Designing a minibinder against an LprI-like domain

An aspartate sits on one of this target's helices, a turn away from a histidine, offering a negative charge on a surface that mixes polar and oily side chains. The target is a lysozyme inhibitor LprI-like N-terminal domain-containing protein from Pseudomonadota, and our binder has 78 residues. Every structure and outcome here is computed, not measured.

The target sequence is: MCRMKTLKRFSAALAIAAASHAASAHETGLSKQHAACMDKSGGVTMGMIECITAENHRQDALLNKAYKALMAELPPPRKTQLQEAQRAWIKYRDANCAFYDDPDGGTLARVNANSCMMAATADRARELESFRQ

The starting binder is: MLERVVRAAGDEELMSVYARVPSAGADGADDPEFRREFKELAREYLRLSSDGGSTKEERKRALAAVRDFVTEYRLRNL

Predicted starting complex, target first:
Amino acid sequence: MCRMKTLKRFSAALAIAAASHAASAHETGLSKQHAACMDKSGGVTMGMIECITAENHRQDALLNKAYKALMAELPPPRKTQLQEAQRAWIKYRDANCAFYDDPDGGTLARVNANSCMMAATADRARELESFRQ
Amino acid sequence: MLERVVRAAGDEELMSVYARVPSAGADGADDPEFRREFKELAREYLRLSSDGGSTKEERKRALAAVRDFVTEYRLRNL
């Protein structure tokens, strides 16, 4: 079955109005620790960013583990392809999530940009993991 | 540890940049040269952020320097 990641399928423009009605933490690969942390934050911006940053580091660790395992296993031309894809993905993720940080959107825009980074990293970690045998 | 420096600062923008730093145990996270350079750039940003005489553009440039350093490091070490 095709993965149903609605955050990636929504247009950046006015995505908040059509928000995330298919995505959940367990389907995105986010930890139960993240959900509990966000609940405890009570919607306070700095608390939310702390939760998102901690989860992003957990997902980044999973991503790097999967990438290193693949690089150890792949034949050289496939290593080059994966490295090129990963370089392009980092540039895309950073630019795309920076677009979420609307300079006129206040602290909510910053939360949304951080959430974009976390979700994209989690998605890529699961995608790289799916390439492993 | 970088996390303690960033958290003690209480700065939302630096925390957002910190999210891009390689996780503990990953390549780069244990690199003492990376950690030293990150701290130097972050301290400069924080110094400007607490300086009533600094401009918004100076602060933005300093923050961008931290972010760009992290991105370039990650791209080099793929």

That aspartate is target D60. The binder's second helix lies along target M46, I49, T53 and H57, and the following loop passes D60. Its fourth helix and tail reach D60 too, along with target R87, I90 and K91. Each candidate edits the best binder so far, which we call the incumbent.

We begin with D to N at position 27, R to L at position 74 and L to P at position 75. Applied to the incumbent, these edits are predicted to strongly disfavor binding, and no reliable pose emerges. Binder R74 had formed a salt bridge with target D60, while binder L75 rested on target R87, I90 and K91. Leucine cannot supply the charge, and proline tends to break helices, so either could be responsible.

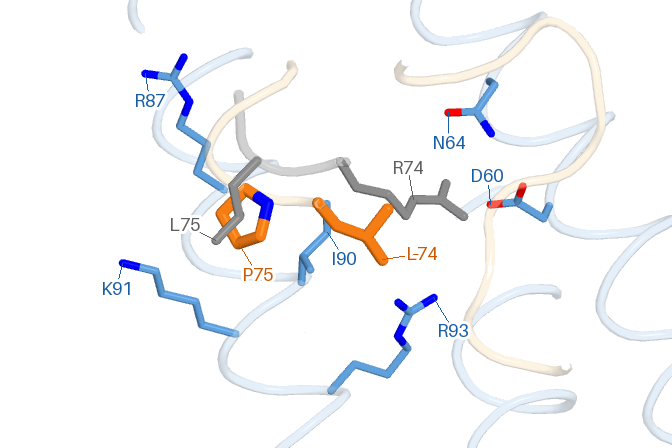
L to P at position 75 and R to L at position 74, with old side chains gray, new ones orange, and target residues, including D60 and I90, blue. These views use one predicted model apiece and draw its polar contacts as dashes; the description keeps to bonds found in a majority of the models.

With M to A at position 15, A to Y at position 19 and L to Y at position 75, the binder is expected to bind far less readily. Its placement becomes uncertain. Alanine probably cannot cover target M46, I49 and T53 as methionine did, and the tyrosines may crowd target T53 and I90.

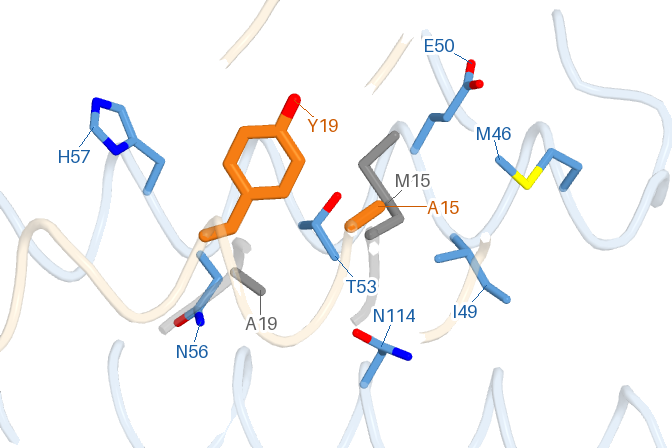
A to Y at position 19 and M to A at position 15, near target M46, I49 and T53.

Against the target, M to N at position 15, R to V at position 20 and T to D at position 71 make for a much worse predicted binder. Without a dependable pose, we can only infer why. Asparagine brings polarity to an oily patch, valine lacks arginine's reach toward target M117, and aspartate puts a like charge where threonine hydrogen-bonded to target D94.

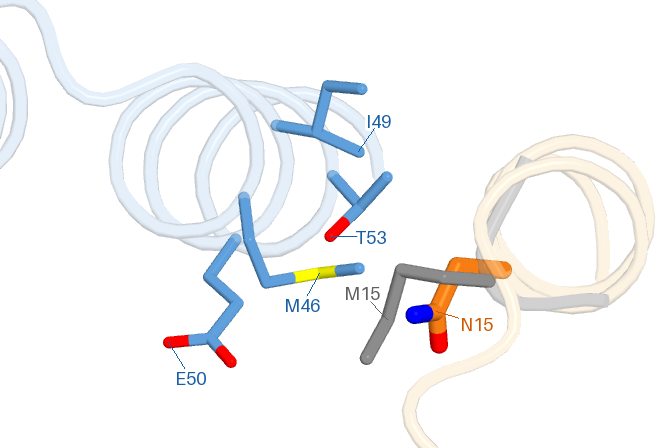
M to N at position 15, beside target M46, I49, E50 and T53.

After Y to W at position 18, A to I at position 19 and A to R at position 26, the modelled interaction is essentially undisturbed. Tryptophan loses tyrosine's packing and backbone hydrogen bond with target H57, but the new arginine settles against that histidine. Isoleucine extends alanine's packing from target T53 to N56, N114 and M117. Gains may offset losses, and the incumbent stays.

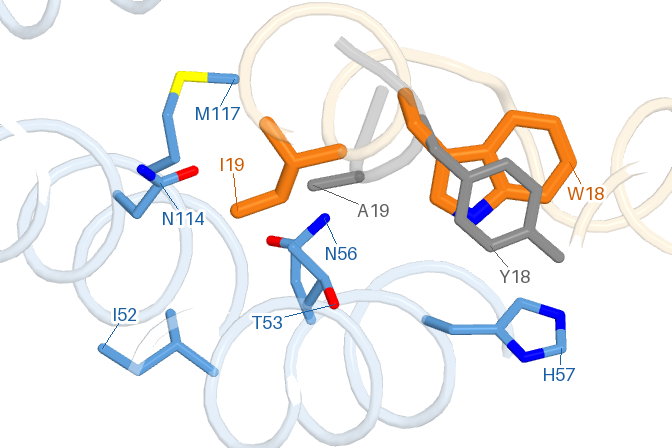
A to I at position 19 and Y to W at position 18, with target T53, H57, N114 and M117.

Applied together, E to H at position 12, D to N at position 27 and L to E at position 78 strongly disfavor predicted binding. No convincing complex forms. Binder E12 had lain against target M46 and I49, and binder L78 among target Y67, Q86, R87 and I90. Putting a charge in leucine's partly hydrophobic niche is a plausible cost.

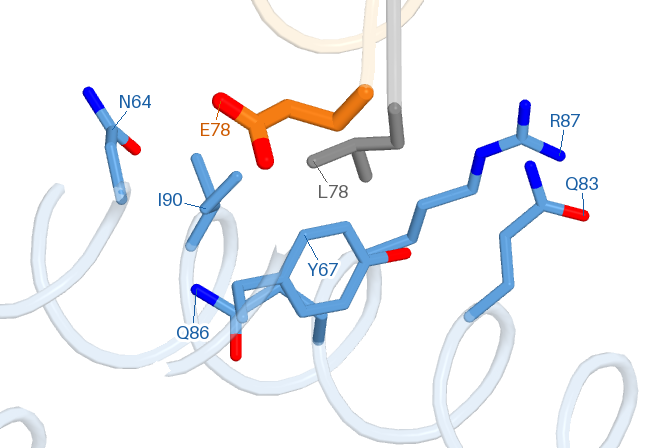
L to E at position 78, among target Y67, Q86, R87 and I90.

Given R to M at position 74, L to A at position 75 and L to K at position 78, the binder is predicted to bind far less readily, and cannot be placed reliably. The edits remove the charge paired with target D60 and the leucines flanking target I90, so we cannot apportion the loss.

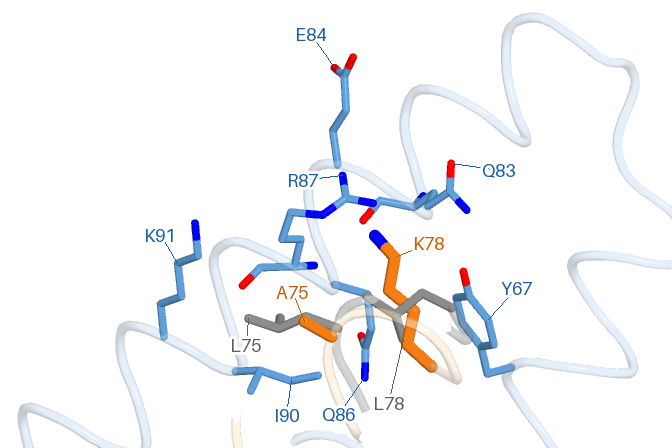
L to K at position 78 and L to A at position 75, laid onto the earlier pose near target Y67, R87 and I90.

On its own, E to R at position 13 makes for an essentially unchanged binder in the prediction. A salt bridge with target R110 gives way to neighboring positive charges, although packing there persists, and binder S23 stops packing against target A61. Apparently this salt bridge contributes little. We keep the starting design.

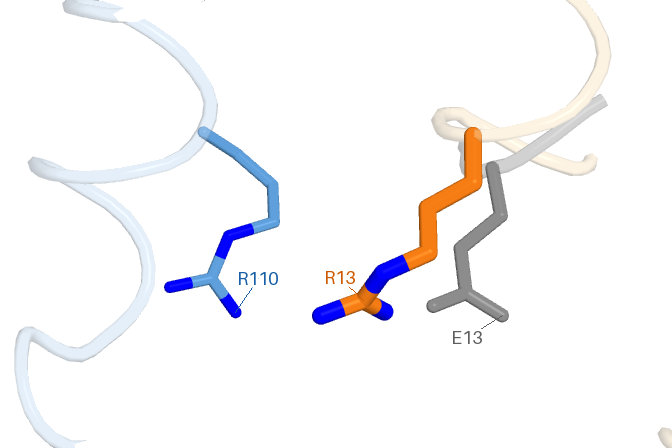
E to R at position 13, beside target R110.

With D to L at position 11, S to T at position 16 and S to K at position 23, the computed interaction is about the same. Leucine only grazes target M46, as aspartate did. Threonine keeps the hydrogen bond to target N114 and adds packing there and on A113. Lysine trades serine's bonds to target D60 and A61 for contact with H57. Elsewhere, binder R20 engages target D94 and binder K56 pairs with target D104, perhaps compensating. None of these edits is kept.

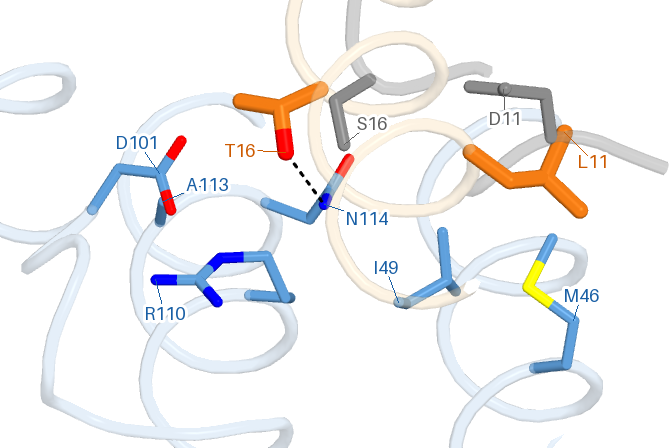
S to T at position 16 and D to L at position 11, with target M46, A113 and N114.

Applied alone, D to Y at position 27 is predicted to strongly disfavor binding, leaving no trustworthy pose. This loop aspartate had merely brushed target K68, so its contacts do not explain the loss. It may help shape the loop.

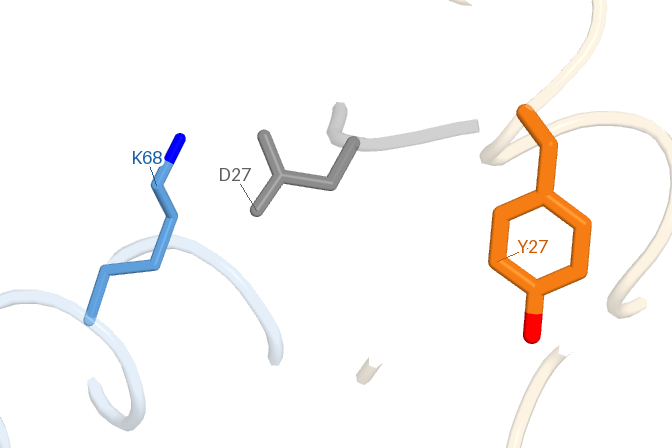
D to Y at position 27, laid onto the earlier pose beside target K68.

Carrying E to P at position 12, Y to E at position 18 and R to Y at position 74, the binder is expected to bind less readily. Proline still meets target M46 and I49, and glutamate hydrogen-bonds to target H57 without the old ring's packing. The new tyrosine replaces the salt bridge with hydrogen bonds to target D60 and N64 and packing against D60 and I90. Binder M15 shifts from target T53 to E50. The new contacts seem not to repay the old.

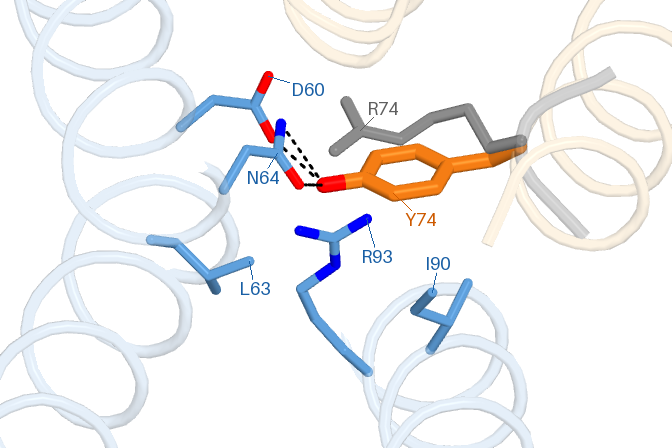
R to Y at position 74, near target D60, N64 and I90.

Against the target, A to K at position 24 makes for a better predicted binder. Neither side chain holds a steady contact with the target, but the neighboring binder S23 now packs against target D60. The benefit may be indirect, through the loop's shape or charge. This candidate becomes the incumbent.

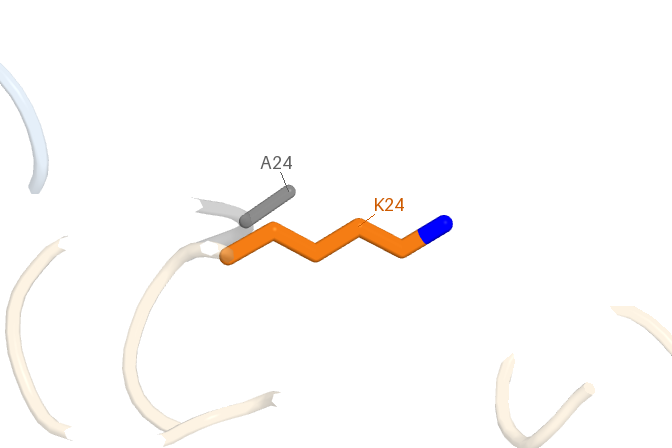
A to K at position 24, with no target residue near enough to draw.

Due to R to K at position 7, V to G at position 21 and S to N at position 23, the modelled interaction is severely undermined. Lysine gains packing on target E50, but glycine loses the backbone hydrogen bond to target H57. Asparagine engages H57 while giving up serine's side-chain bond to target D60. Binder M15 and Y18 also come off target T53, suggesting that a disturbed loop unsettles the adjoining helix.

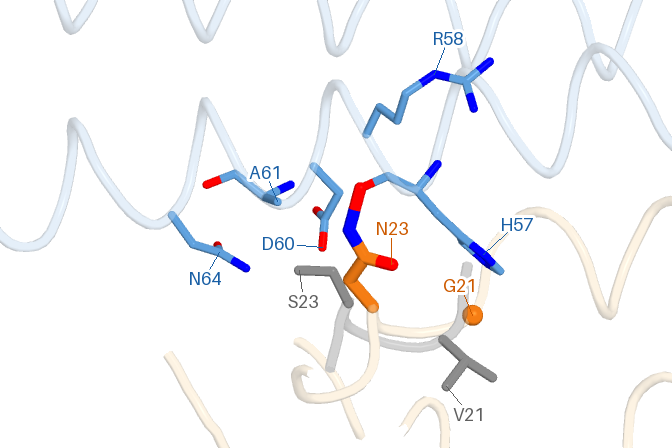
S to N at position 23 and V to G at position 21, near target H57, D60 and A61.

Applied to the incumbent, E to G at position 12, G to K at position 25 and D to E at position 27 strongly disfavor computed binding. The new glycine gives up packing on target T45, M46 and I49 and a salt bridge with target R110, and may loosen the helix. Binder M15 leaves target M46, and both loop positions lose their faint contact with target K68.

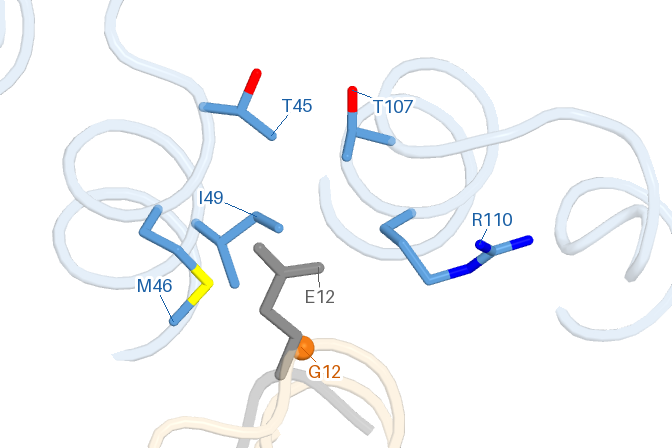
E to G at position 12, with target T45, M46, I49 and R110.

With V to I at position 21, the binder is predicted to bind far less readily. The backbone hydrogen bond to target H57 disappears, binder S23 loses its side-chain bond and packing with target D60, and binder E12 loses its salt bridge to target R110. One extra carbon seems enough to displace this loop.

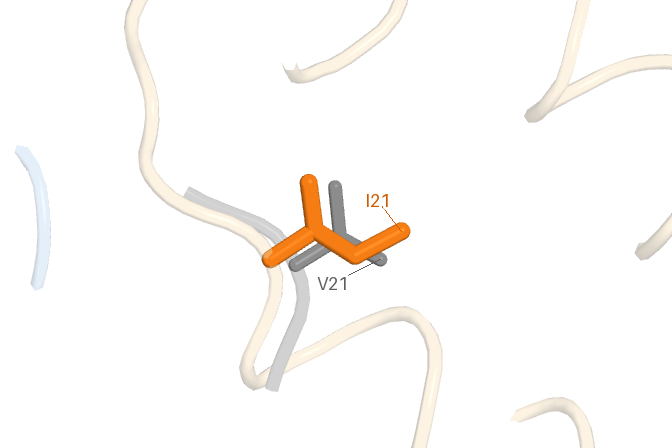
V to I at position 21, with no target residue close enough to show.

Together, E to I at position 12, S to R at position 49 and T to R at position 71 are a separate set from the edits we take first: E to R at position 13, S to N at position 23 and R to V at position 74. That latter set makes for a much worse predicted binder. Arginine faces the like charge of target R110, asparagine again drops the side-chain bond to target D60, and valine touches target I90 but cannot pair with D60. Since the position 13 edit was neutral earlier, suspicion falls on the weakened hold around D60.

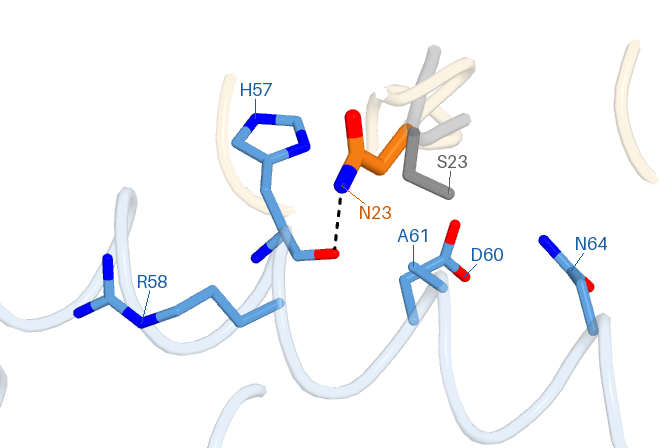
S to N at position 23, beside target H57, D60 and A61.

Due to E to I at position 12, S to R at position 49 and T to R at position 71, the predicted interaction is reinforced. Isoleucine gives up the salt bridge but lies against target I49 and R110, where a hydrophobic side chain plausibly fits well. Binder position 49 has no lasting target contact before or after, and binder R71 only skims target I90 and D94, losing threonine's hydrogen bond. No edit can take sole credit, and all pass into the new incumbent.

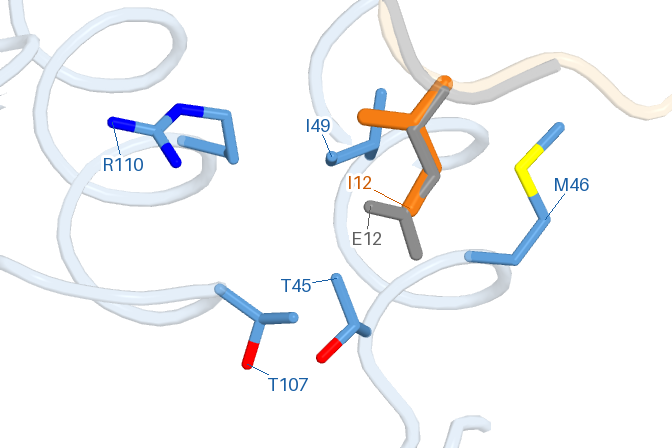
E to I at position 12, near target M46, I49 and R110.

Applied to this incumbent, R to E at position 7, V to R at position 21 and L to K at position 78 are predicted to strongly disfavor binding. No credible pose remains. Binder R7 had lightly touched target E50, which glutamate may repel. Binder V21, by now only grazing target H57 and D60, becomes much bulkier, and a charge again replaces the leucine beside target Y67 and I90.

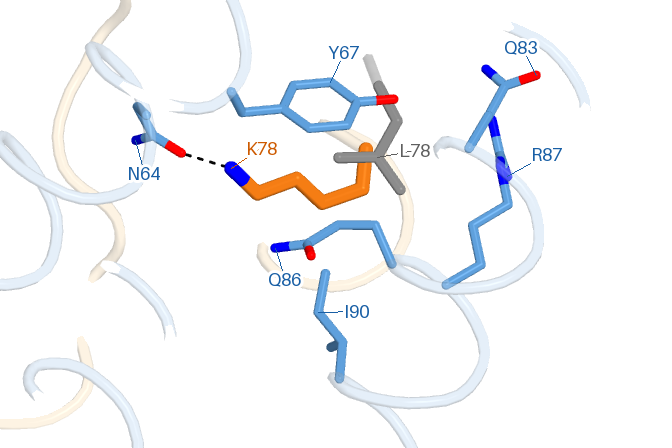
L to K at position 78, among target Y67, Q86, R87 and I90.

With V to F at position 5, V to A at position 66 and L to I at position 75, the binder is expected to bind more readily. Isoleucine keeps the packing on target R87, I90 and K91 and adds a backbone hydrogen bond to R87. Binder A19 gains a backbone bond to target H57, while binder M15 leaves target M46. Positions 5 and 66 make no steady target contact, though they might adjust the binder's own packing. These edits are kept together.

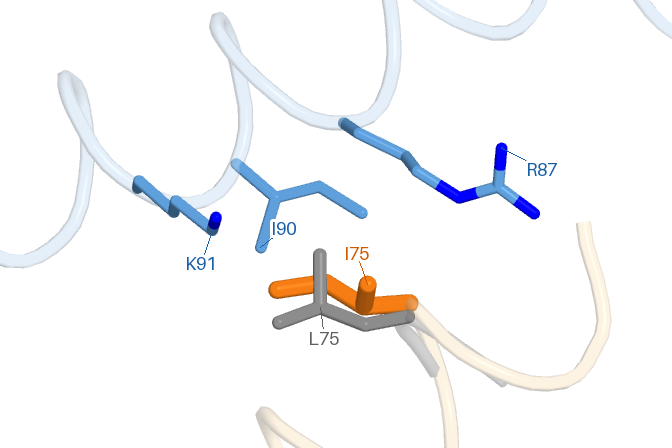
L to I at position 75, against target R87, I90 and K91.

That candidate is the overall best, predicted to bind far better than the start. It carries the new binder residues F5, I12, K24, R49, A66, R71 and I75.

Its sequence is: MLERFVRAAGDIELMSVYARVPSKGADGADDPEFRREFKELAREYLRLRSDGGSTKEERKRALAAARDFVREYRIRNL

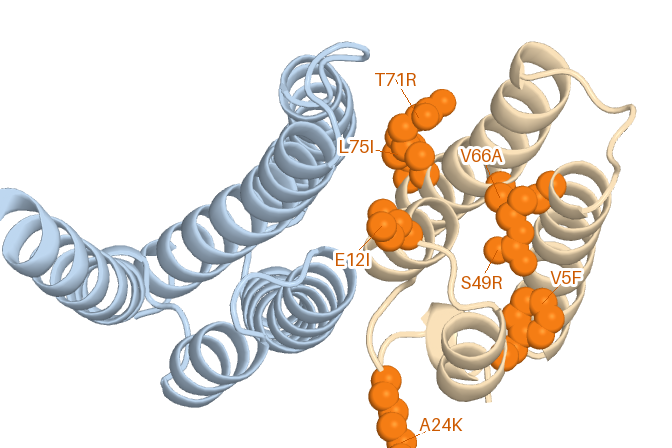
The final complex, with the target pale blue, the binder pale orange and the side chains that differ from the start as orange spheres.

So what does this target want? Around target H57 and D60, the predictions favor a binder with tyrosine at position 18, valine at 21, a small hydrogen-bonding serine at 23 and a positive arginine at 74, helped by lysine at 24. Along target I49 and T53, they favor hydrophobic side chains at binder positions 12 and 15, with a small hydroxyl at 16 reaching target N114. Near target Y67, R87 and I90, they favor aliphatic side chains at binder positions 75 and 78.

The clearest things to avoid, each predicted to be costly on its own, are isoleucine at binder position 21 and tyrosine at 27. With less certainty, because the edits came in groups, the predictions also discourage glycine at 12, small or polar residues at 15, asparagine at 23, losing the arginine at 74, proline at 75 and a charge at 78.